A tryptophan on a helix near the C-terminus is the most distinctive residue of this site, which also takes in a stretch of β-strand and nearby loops. The target is an endonuclease from the Bacteroidota/Chlorobiota group, possibly a single domain of it, and the binder is a 123-residue nanobody.

Target sequence: MFTVYILQSEKYDKIYIGYTSNLRQRFKAHNKLATKGWTVKYRPWKIIHTELYKTKEDALKRENMLKGGQGRKWIRENLLKR

Starting nanobody: EVQLVESGGGVVQPGGSLRLSCAASGFSVSRLHMYWYRQAAGIERELIASIFLDDFTNYVDSVKGRFTISRDNSENTMYLQMNSLRAEDTGLYYCAAELLIGLPVTALPEKYWGQGTLVTVSS

Structure prediction before any mutation:
């Protein structure tokens, strides 16, 4: 089971798109426990979107779609309301 | 609070069709990520179909081309159209919905479940 997720940093006006097999642990890493990585610089994060997939392949395909131009446009217009 | 009620299960012959319904209350289906799961005897509950806020759909390989997930905002209901049914499709079918309550660190998506509807495919 895999989750495609989108995080928002309101303080820094950033979004992060990823996927994981354990959303709880990955979110704690982004927001608290990790000491390195891009997302550490823009804490705090909140989860604004999740999608469940049975396979890693389908999750990865969807993550890539959301990171593309049409996906990012949909995020701005519907999740960020811009 | 989101509540989900499935209906439409029953007994069909192989090759037959059924349409399952998942009526939602407490929140609009147009604002929920919704899912169908199934559980055969002795097996863990399996995700089989998904529909997301942007109307993107996803299916596992075992149901692709045979099952179609959809929703009707005017009836606040999600559907699963099941065609070309096989014996291995027998099981309890659950609808589920996710509502995100976005807060720091401990805030995780809240998932709601229906009670399930039984589908039996037998000759």
């Amino acid at each position: 089971m895999f989750t495609v997720y989108i995080l928002q940093s309101e303080k820094y006006d950033k979004i992060y798109i990823g996927y994981t097999s354990n959303l709880r642990q990955r979110f704690k890493a982004h927001n608290k426990l990790a000491t390195k990585g891009w997302t550490v610089k823009y804490r705090p994060w909140k989860i604004i979107h999740t999608e469940l997939y049975k396979t890693k392949e389908d999750a990865l395909k969807r993550e890539n779609m959301l990171k593309g131009g049409q996906g990012r446009k949909w995020i701005r217009e519907n999740l960020l309301k811009r | 609070e989101v509540q989900l009620v499935e209906s439409g299960g029953g007994v069909v012959q192989p090759g037959g069709s059924l349409r399952l319904s998942c009526a939602a209350s407490g929140f609009s289906v147009s604002r929920l990520h919704m899912y169908w799961y199934r559980q055969a005897a002795g097996i863990e509950r399996e995700l089989i179909a998904s529909i997301f806020l942007d109307d993107f759909t996803n299916y596992v390989d075992s149901v692709k081309g045979r099952f179609t997930i959809s929703r009707d905002n005017s009836e606040n209901t999600m559907y699963l159209q099941m065609n070309s049914l096989r014996a291995e499709d027998t099981g309890l079918y659950y609808c589920a919905a996710e509502l995100l309550i976005g807060l720091p660190v401990t805030a995780l998506p809240e998932k709601y479940w229906g009670q399930g509807t039984l589908v039996t495919v037998s000759s």

All structures and outcomes here are computed, and none has been checked by experiment. Numbering is sequential along each chain and follows no antibody scheme. Each candidate adds mutations to the current lead, initially the starting nanobody, and is compared with it.

## Candidate 1: F56V + V105I

The F56V + V105I variant shows reduced predicted binding to the target. CDR2 trades an aromatic ring for a small branched side chain, while CDR3 gains a little aliphatic bulk. Neither the starting nanobody nor the variant can be placed reliably on the target, so contacts cannot explain the drop. Both mutations are discarded.

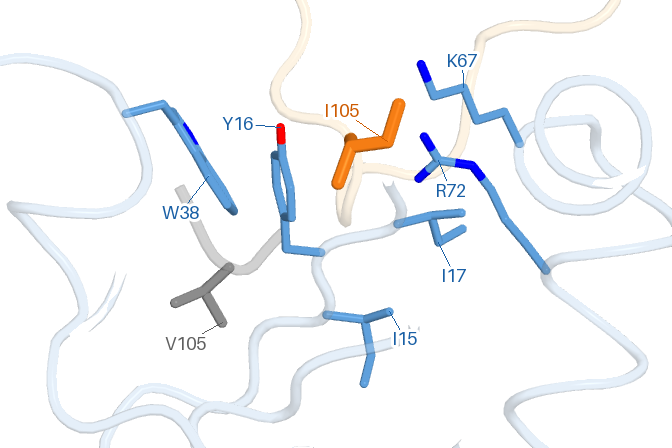
V105I with the old binder laid onto the new pose, showing the old side chain in gray, the new one in orange and target I15, Y16, I17, W38, K67 and R72 in blue. Here and below, any dashes link polar atoms that lie close in one sampled model; the description keeps to bonds found in a majority of the models.

## Candidate 2: L53F + L100Y

With L53F + L100Y, interaction with the target is expected to be disfavoured. Leucines in CDR2 and CDR3 both become larger aromatics. The binding mode stays uncertain and neither mutation can be blamed individually. The starting nanobody remains the current lead.

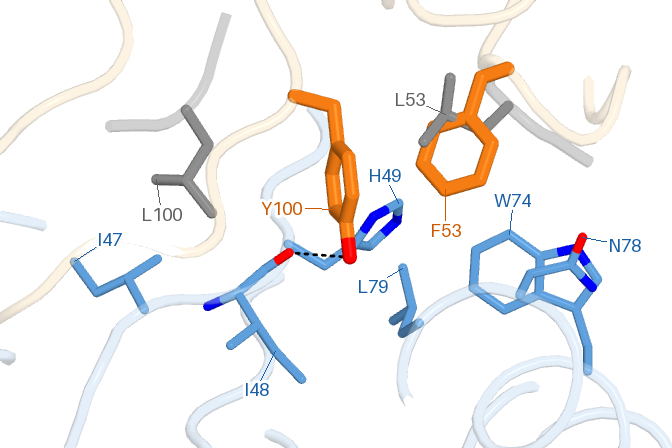
L53F + L100Y with target I47, I48, H49, W74, N78 and L79.

## Candidate 3: V105P

For V105P, modelled binding is about steady. Where the valine had no dependable placement, the CDR3 proline grazes target F27, W45 and K46. Proline restricts a loop's backbone, but any stiffening brings no evident benefit, and the mutation is not kept.

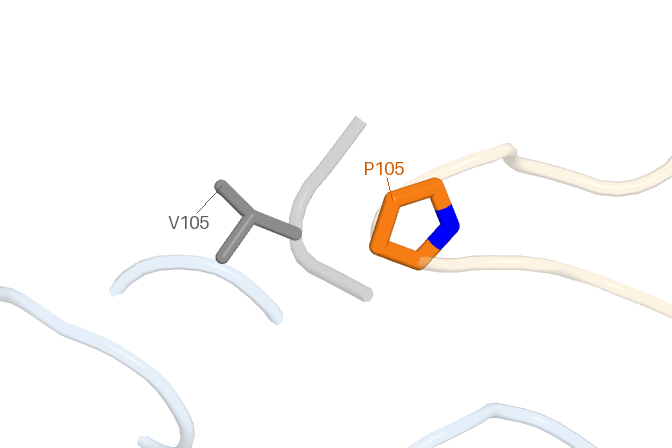
V105P with the old binder laid onto the new pose, and no target residue near enough to draw.

## Candidate 4: F56D

Should F56D be made, recognition of the target is predicted to deteriorate. A short acid replaces the CDR2 phenyl ring. Losing nonpolar surface or adding charge could be responsible, but there is no trustworthy pose, before or after, to decide between them. Binder F56 stays.

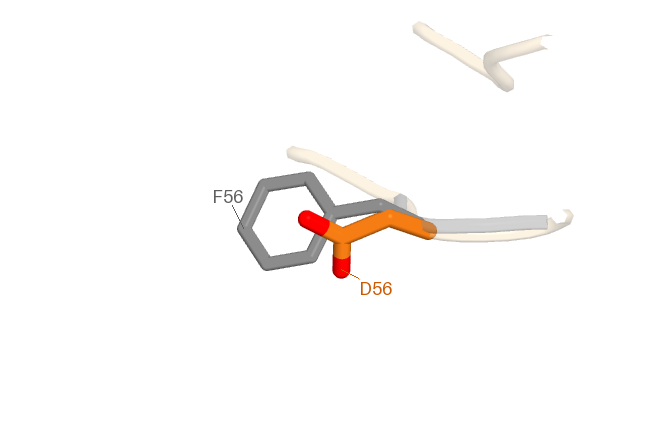
F56D with the old binder overlaid on the new pose, and no target residue within drawing range.

## Candidate 5: N58F

Introducing N58F into the binder decreases its computed affinity. This CDR2 position gives up a small hydrogen-bonding amide for a bulky hydrophobic ring. The docking is unresolved in both designs, leaving the cause open, and the current lead is unchanged.

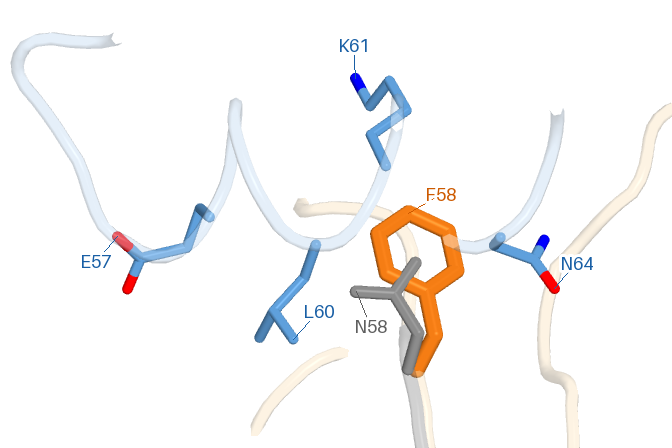
N58F with target E57, L60, K61 and N64, the old binder laid onto the new pose.

## Candidate 6: F52Y + K111F

The F52Y + K111F variant shows improved predicted binding, and a defined pose emerges. In CDR2, binder Y52 rests against target E51 and Y53 and hydrogen-bonds to the backbone of target L52. In CDR3, binder F111 lies against that same leucine.

The added hydroxyl plausibly anchors the nanobody to the strand, and a phenyl ring should suit a leucine neighbour better than a charged lysine does. The mutations arrive together, so neither takes sole credit. Both are carried forward in the new lead.

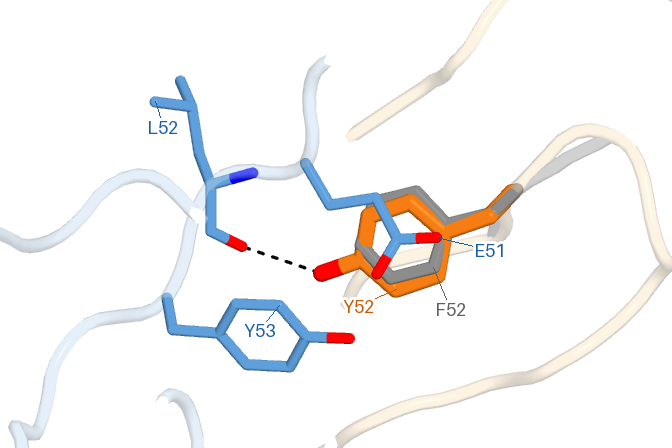
F52Y with target E51, L52 and Y53.

## Candidate 7: P109N

Under P109N, interaction with the target is expected to be essentially unaffected. The CDR3 proline sits against target T50, whereas the asparagine finds no lasting partner. Elsewhere, binder H33 gains contact with target E51 and binder L47 leaves target L52. Either these shifts offset each other or the proline contributes little. The current lead keeps P109.

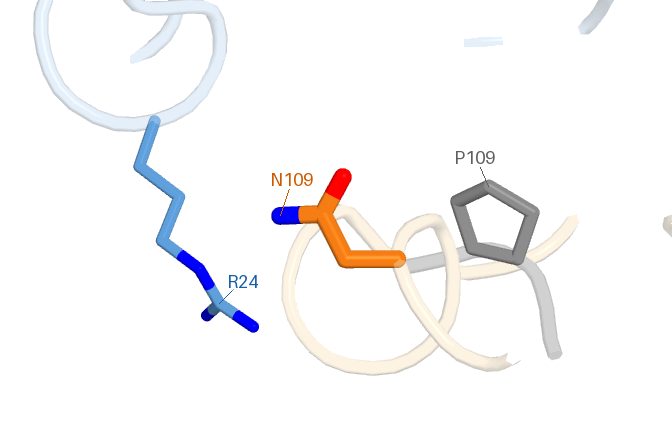
P109N with target R24, the old binder laid onto the new pose.

## Candidate 8: D54F

For D54F, modelled binding is far lower. In the current lead, D54 of CDR2 forms a salt bridge with target R62 and contacts target W74, although it lies near the like charge of target E51. With phenylalanine the pose becomes unreliable. The salt bridge probably outweighs that repulsion, and the aspartate is retained.

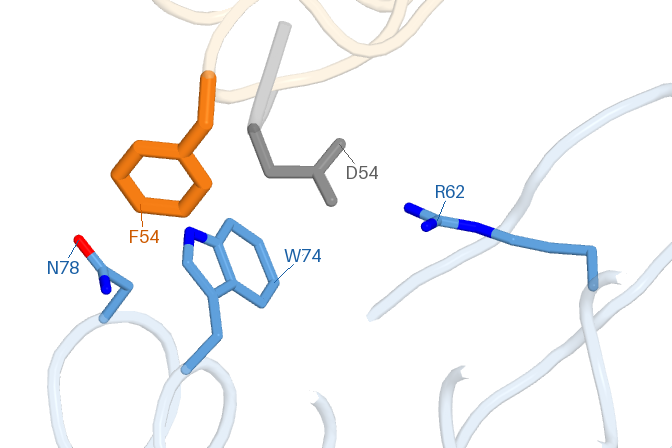
D54F laid onto the earlier design's pose, with target R62, W74 and N78.

## Candidate 9: Y52E + F56L

Should Y52E + F56L be made, predicted recognition deteriorates sharply. Binder Y52 had supplied a backbone hydrogen bond and contacts with target E51 and Y53, while binder F56 lay against target R62 and M65. The variant has no settled placement. Removing both rings and putting an acid near target E51 may each hurt, though their shares cannot be separated. Neither mutation is kept.

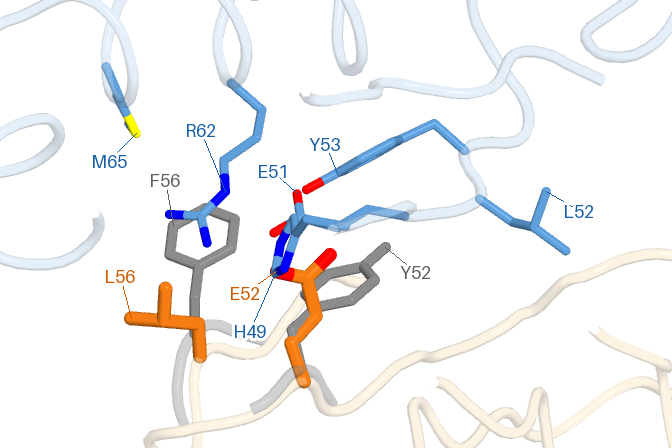
Y52E + F56L laid onto the earlier design's pose, with target H49, E51, L52, Y53, R62 and M65.

## Candidate 10: L100D + P109T

Introducing L100D + P109T greatly decreases computed affinity. In the current lead's CDR3, L100 covers target H49 and T50, and P109 also meets that threonine. The variant no longer docks convincingly. Burying a carboxylate against the strand could be costly, but P109T may also contribute. The pair is dropped.

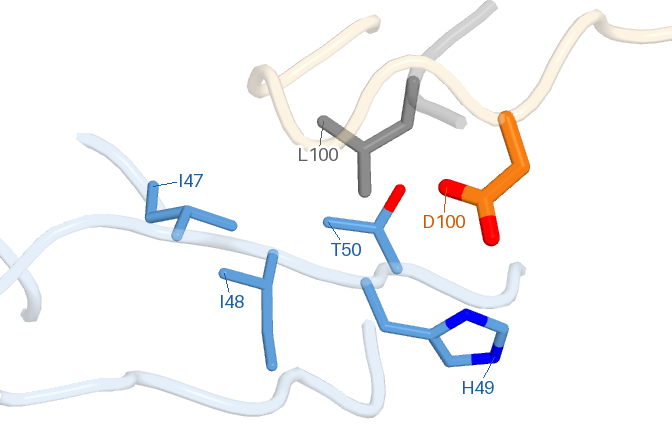
L100D with target I47, I48, H49 and T50.

## Candidate 11: L100T

The L100T variant shows reduced binding in the model. The leucine's contacts with target H49 and T50 give way to an uncertain pose. Threonine is shorter and branches next to the backbone, so it may fail to reach across the same surface. The current lead stands.

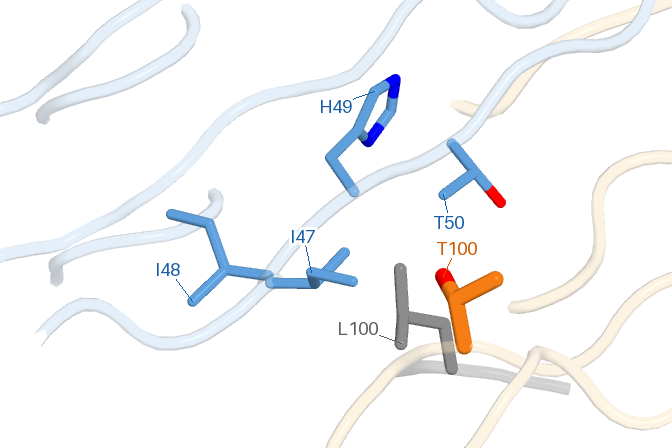
L100T with target I47, I48, H49 and T50.

## Candidate 12: H33N

Under H33N, interaction with the target is predicted to be strongly favoured. The CDR1 histidine leans on target H49 and hydrogen-bonds to the backbone of target T50. Asparagine keeps the bond but gives up the contact with target H49, which binder L53 now meets. Binder L47 loses touch with target L52.

A compact amide may satisfy the backbone with less crowding, letting CDR2 settle closer. This candidate becomes the current lead.

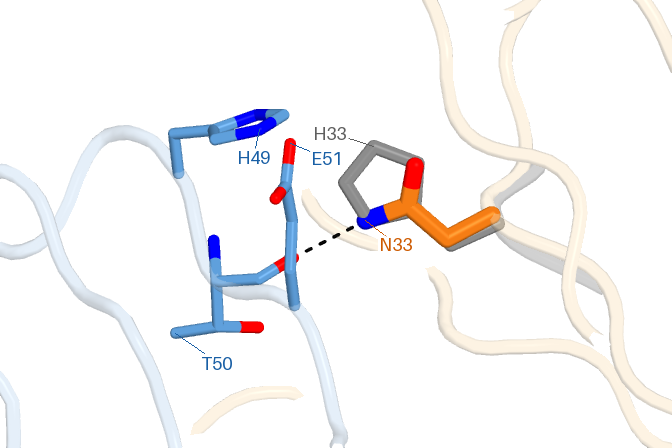
H33N with target H49, T50 and E51.

## Candidate 13: L100N

For L100N, computed binding holds roughly steady. Leucine contacts target H49 and T50, while asparagine still meets the histidine and hydrogen-bonds to the threonine. The two side chains have similar length and branching, so the new bond may make up for lost nonpolar contact. The current lead keeps leucine.

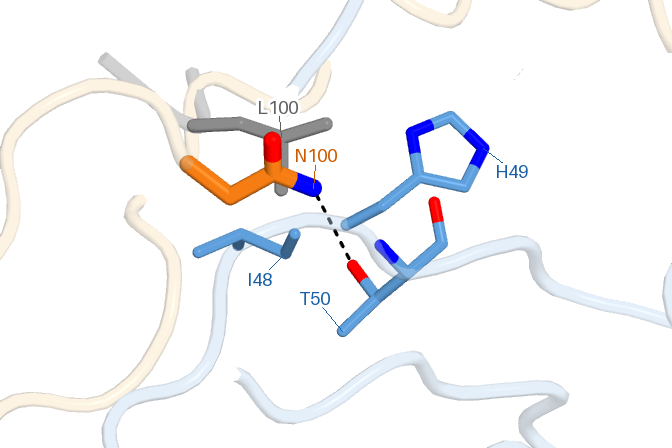
L100N with target I48, H49 and T50.

## Candidate 14: D54M

Should D54M be made, recognition is expected to deteriorate severely. Aspartate's pairing with target R62 and contact with target W74 give way to an undefined binding mode. Flexible methionine fares as poorly as rigid phenylalanine, which points to the missing charge as the likely cause. Binder D54 stays.

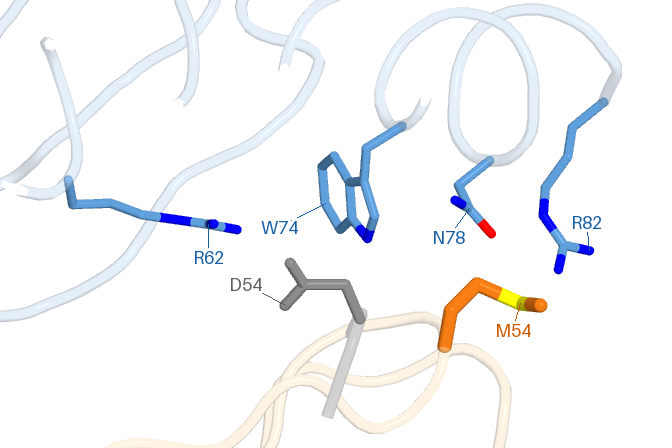
D54M with target R62, W74, N78 and R82.

## Candidate 15: Y59L + L100E

Introducing Y59L + L100E sharply decreases predicted affinity. Binder Y59 in CDR2 only brushes target D58, whereas binder L100 lies on target H49 and T50. The variant cannot be positioned with confidence. The result echoes candidate 10 and suggests that an acid is unwelcome at position 100, although neither candidate tests that alone. Both mutations are set aside.

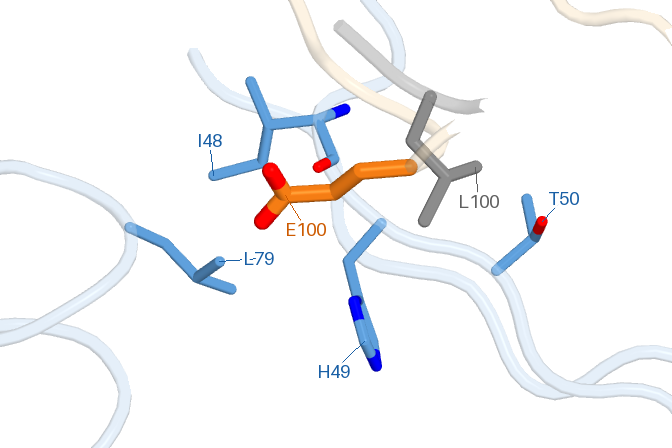
L100E laid onto the earlier design's pose, with target I48, H49, T50 and L79.

## Candidate 16: N33M

The N33M variant shows reduced modelled binding. Methionine touches target H49 but loses asparagine's hydrogen bond to the backbone of target T50. Binder E98 gains contact with target L52, yet the added packing apparently does not repay the lost bond. Asparagine is retained.

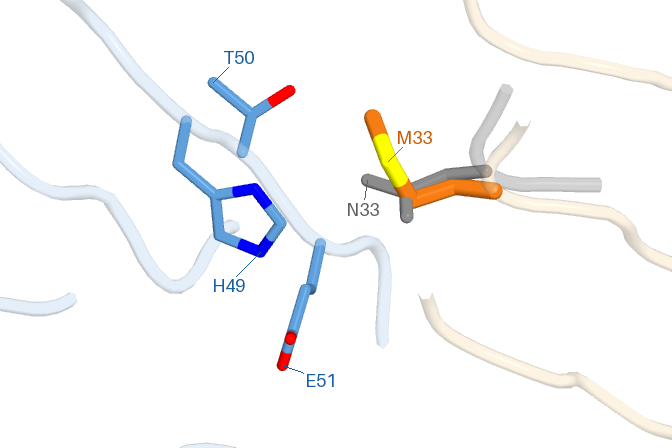
N33M with target H49, T50 and E51.

## The final design

The best design overall is candidate 12, which carries H33N + F52Y + K111F. It is predicted to bind far better than the starting nanobody, with moderate confidence in the modelled interface.

Final sequence: EVQLVESGGGVVQPGGSLRLSCAASGFSVSRLNMYWYRQAAGIERELIASIYLDDFTNYVDSVKGRFTISRDNSENTMYLQMNSLRAEDTGLYYCAAELLIGLPVTALPEFYWGQGTLVTVSS

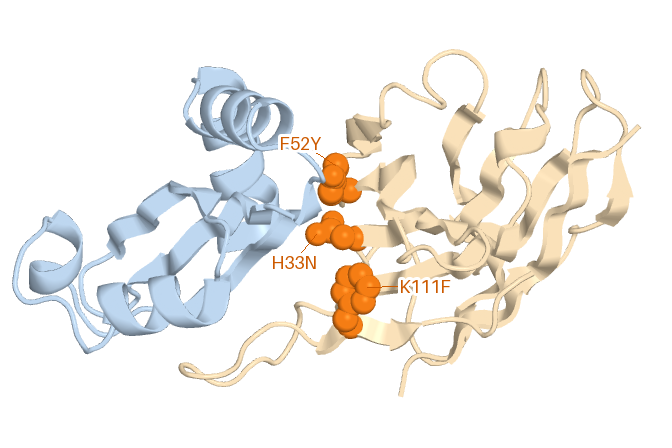
The whole final complex, with the target in pale blue, the binder in pale orange and the side chains that differ from the start as orange spheres.

## What this target wants

The predictions favour a binder that hydrogen-bonds to the backbone of the target strand. Binder N33 engages target T50, while binder Y35 and Y52 engage target L52. A small amide does better at position 33 than histidine or methionine. Tyrosine at 52 and phenylalanine at 111, which contacts target L52, are supported as a pair.

On the helical side, the models favour aspartate at binder position 54, paired with target R62 and beside target W74. They also favour keeping binder F56 against target R62 and M65, and binder N58, which hydrogen-bonds to target D58 in the final complex. Over target H49 and T50, binder position 100 appears to need a neutral side chain shaped like leucine or asparagine. Other CDR3 positions look more forgiving, since V105P and P109N each change little.

The predictions argue against hydrophobic replacements at binder position 54, aspartate at 56, phenylalanine at 58 and threonine at 100. Acids at 52 and 100 also look worth avoiding, though that evidence comes only from paired mutations.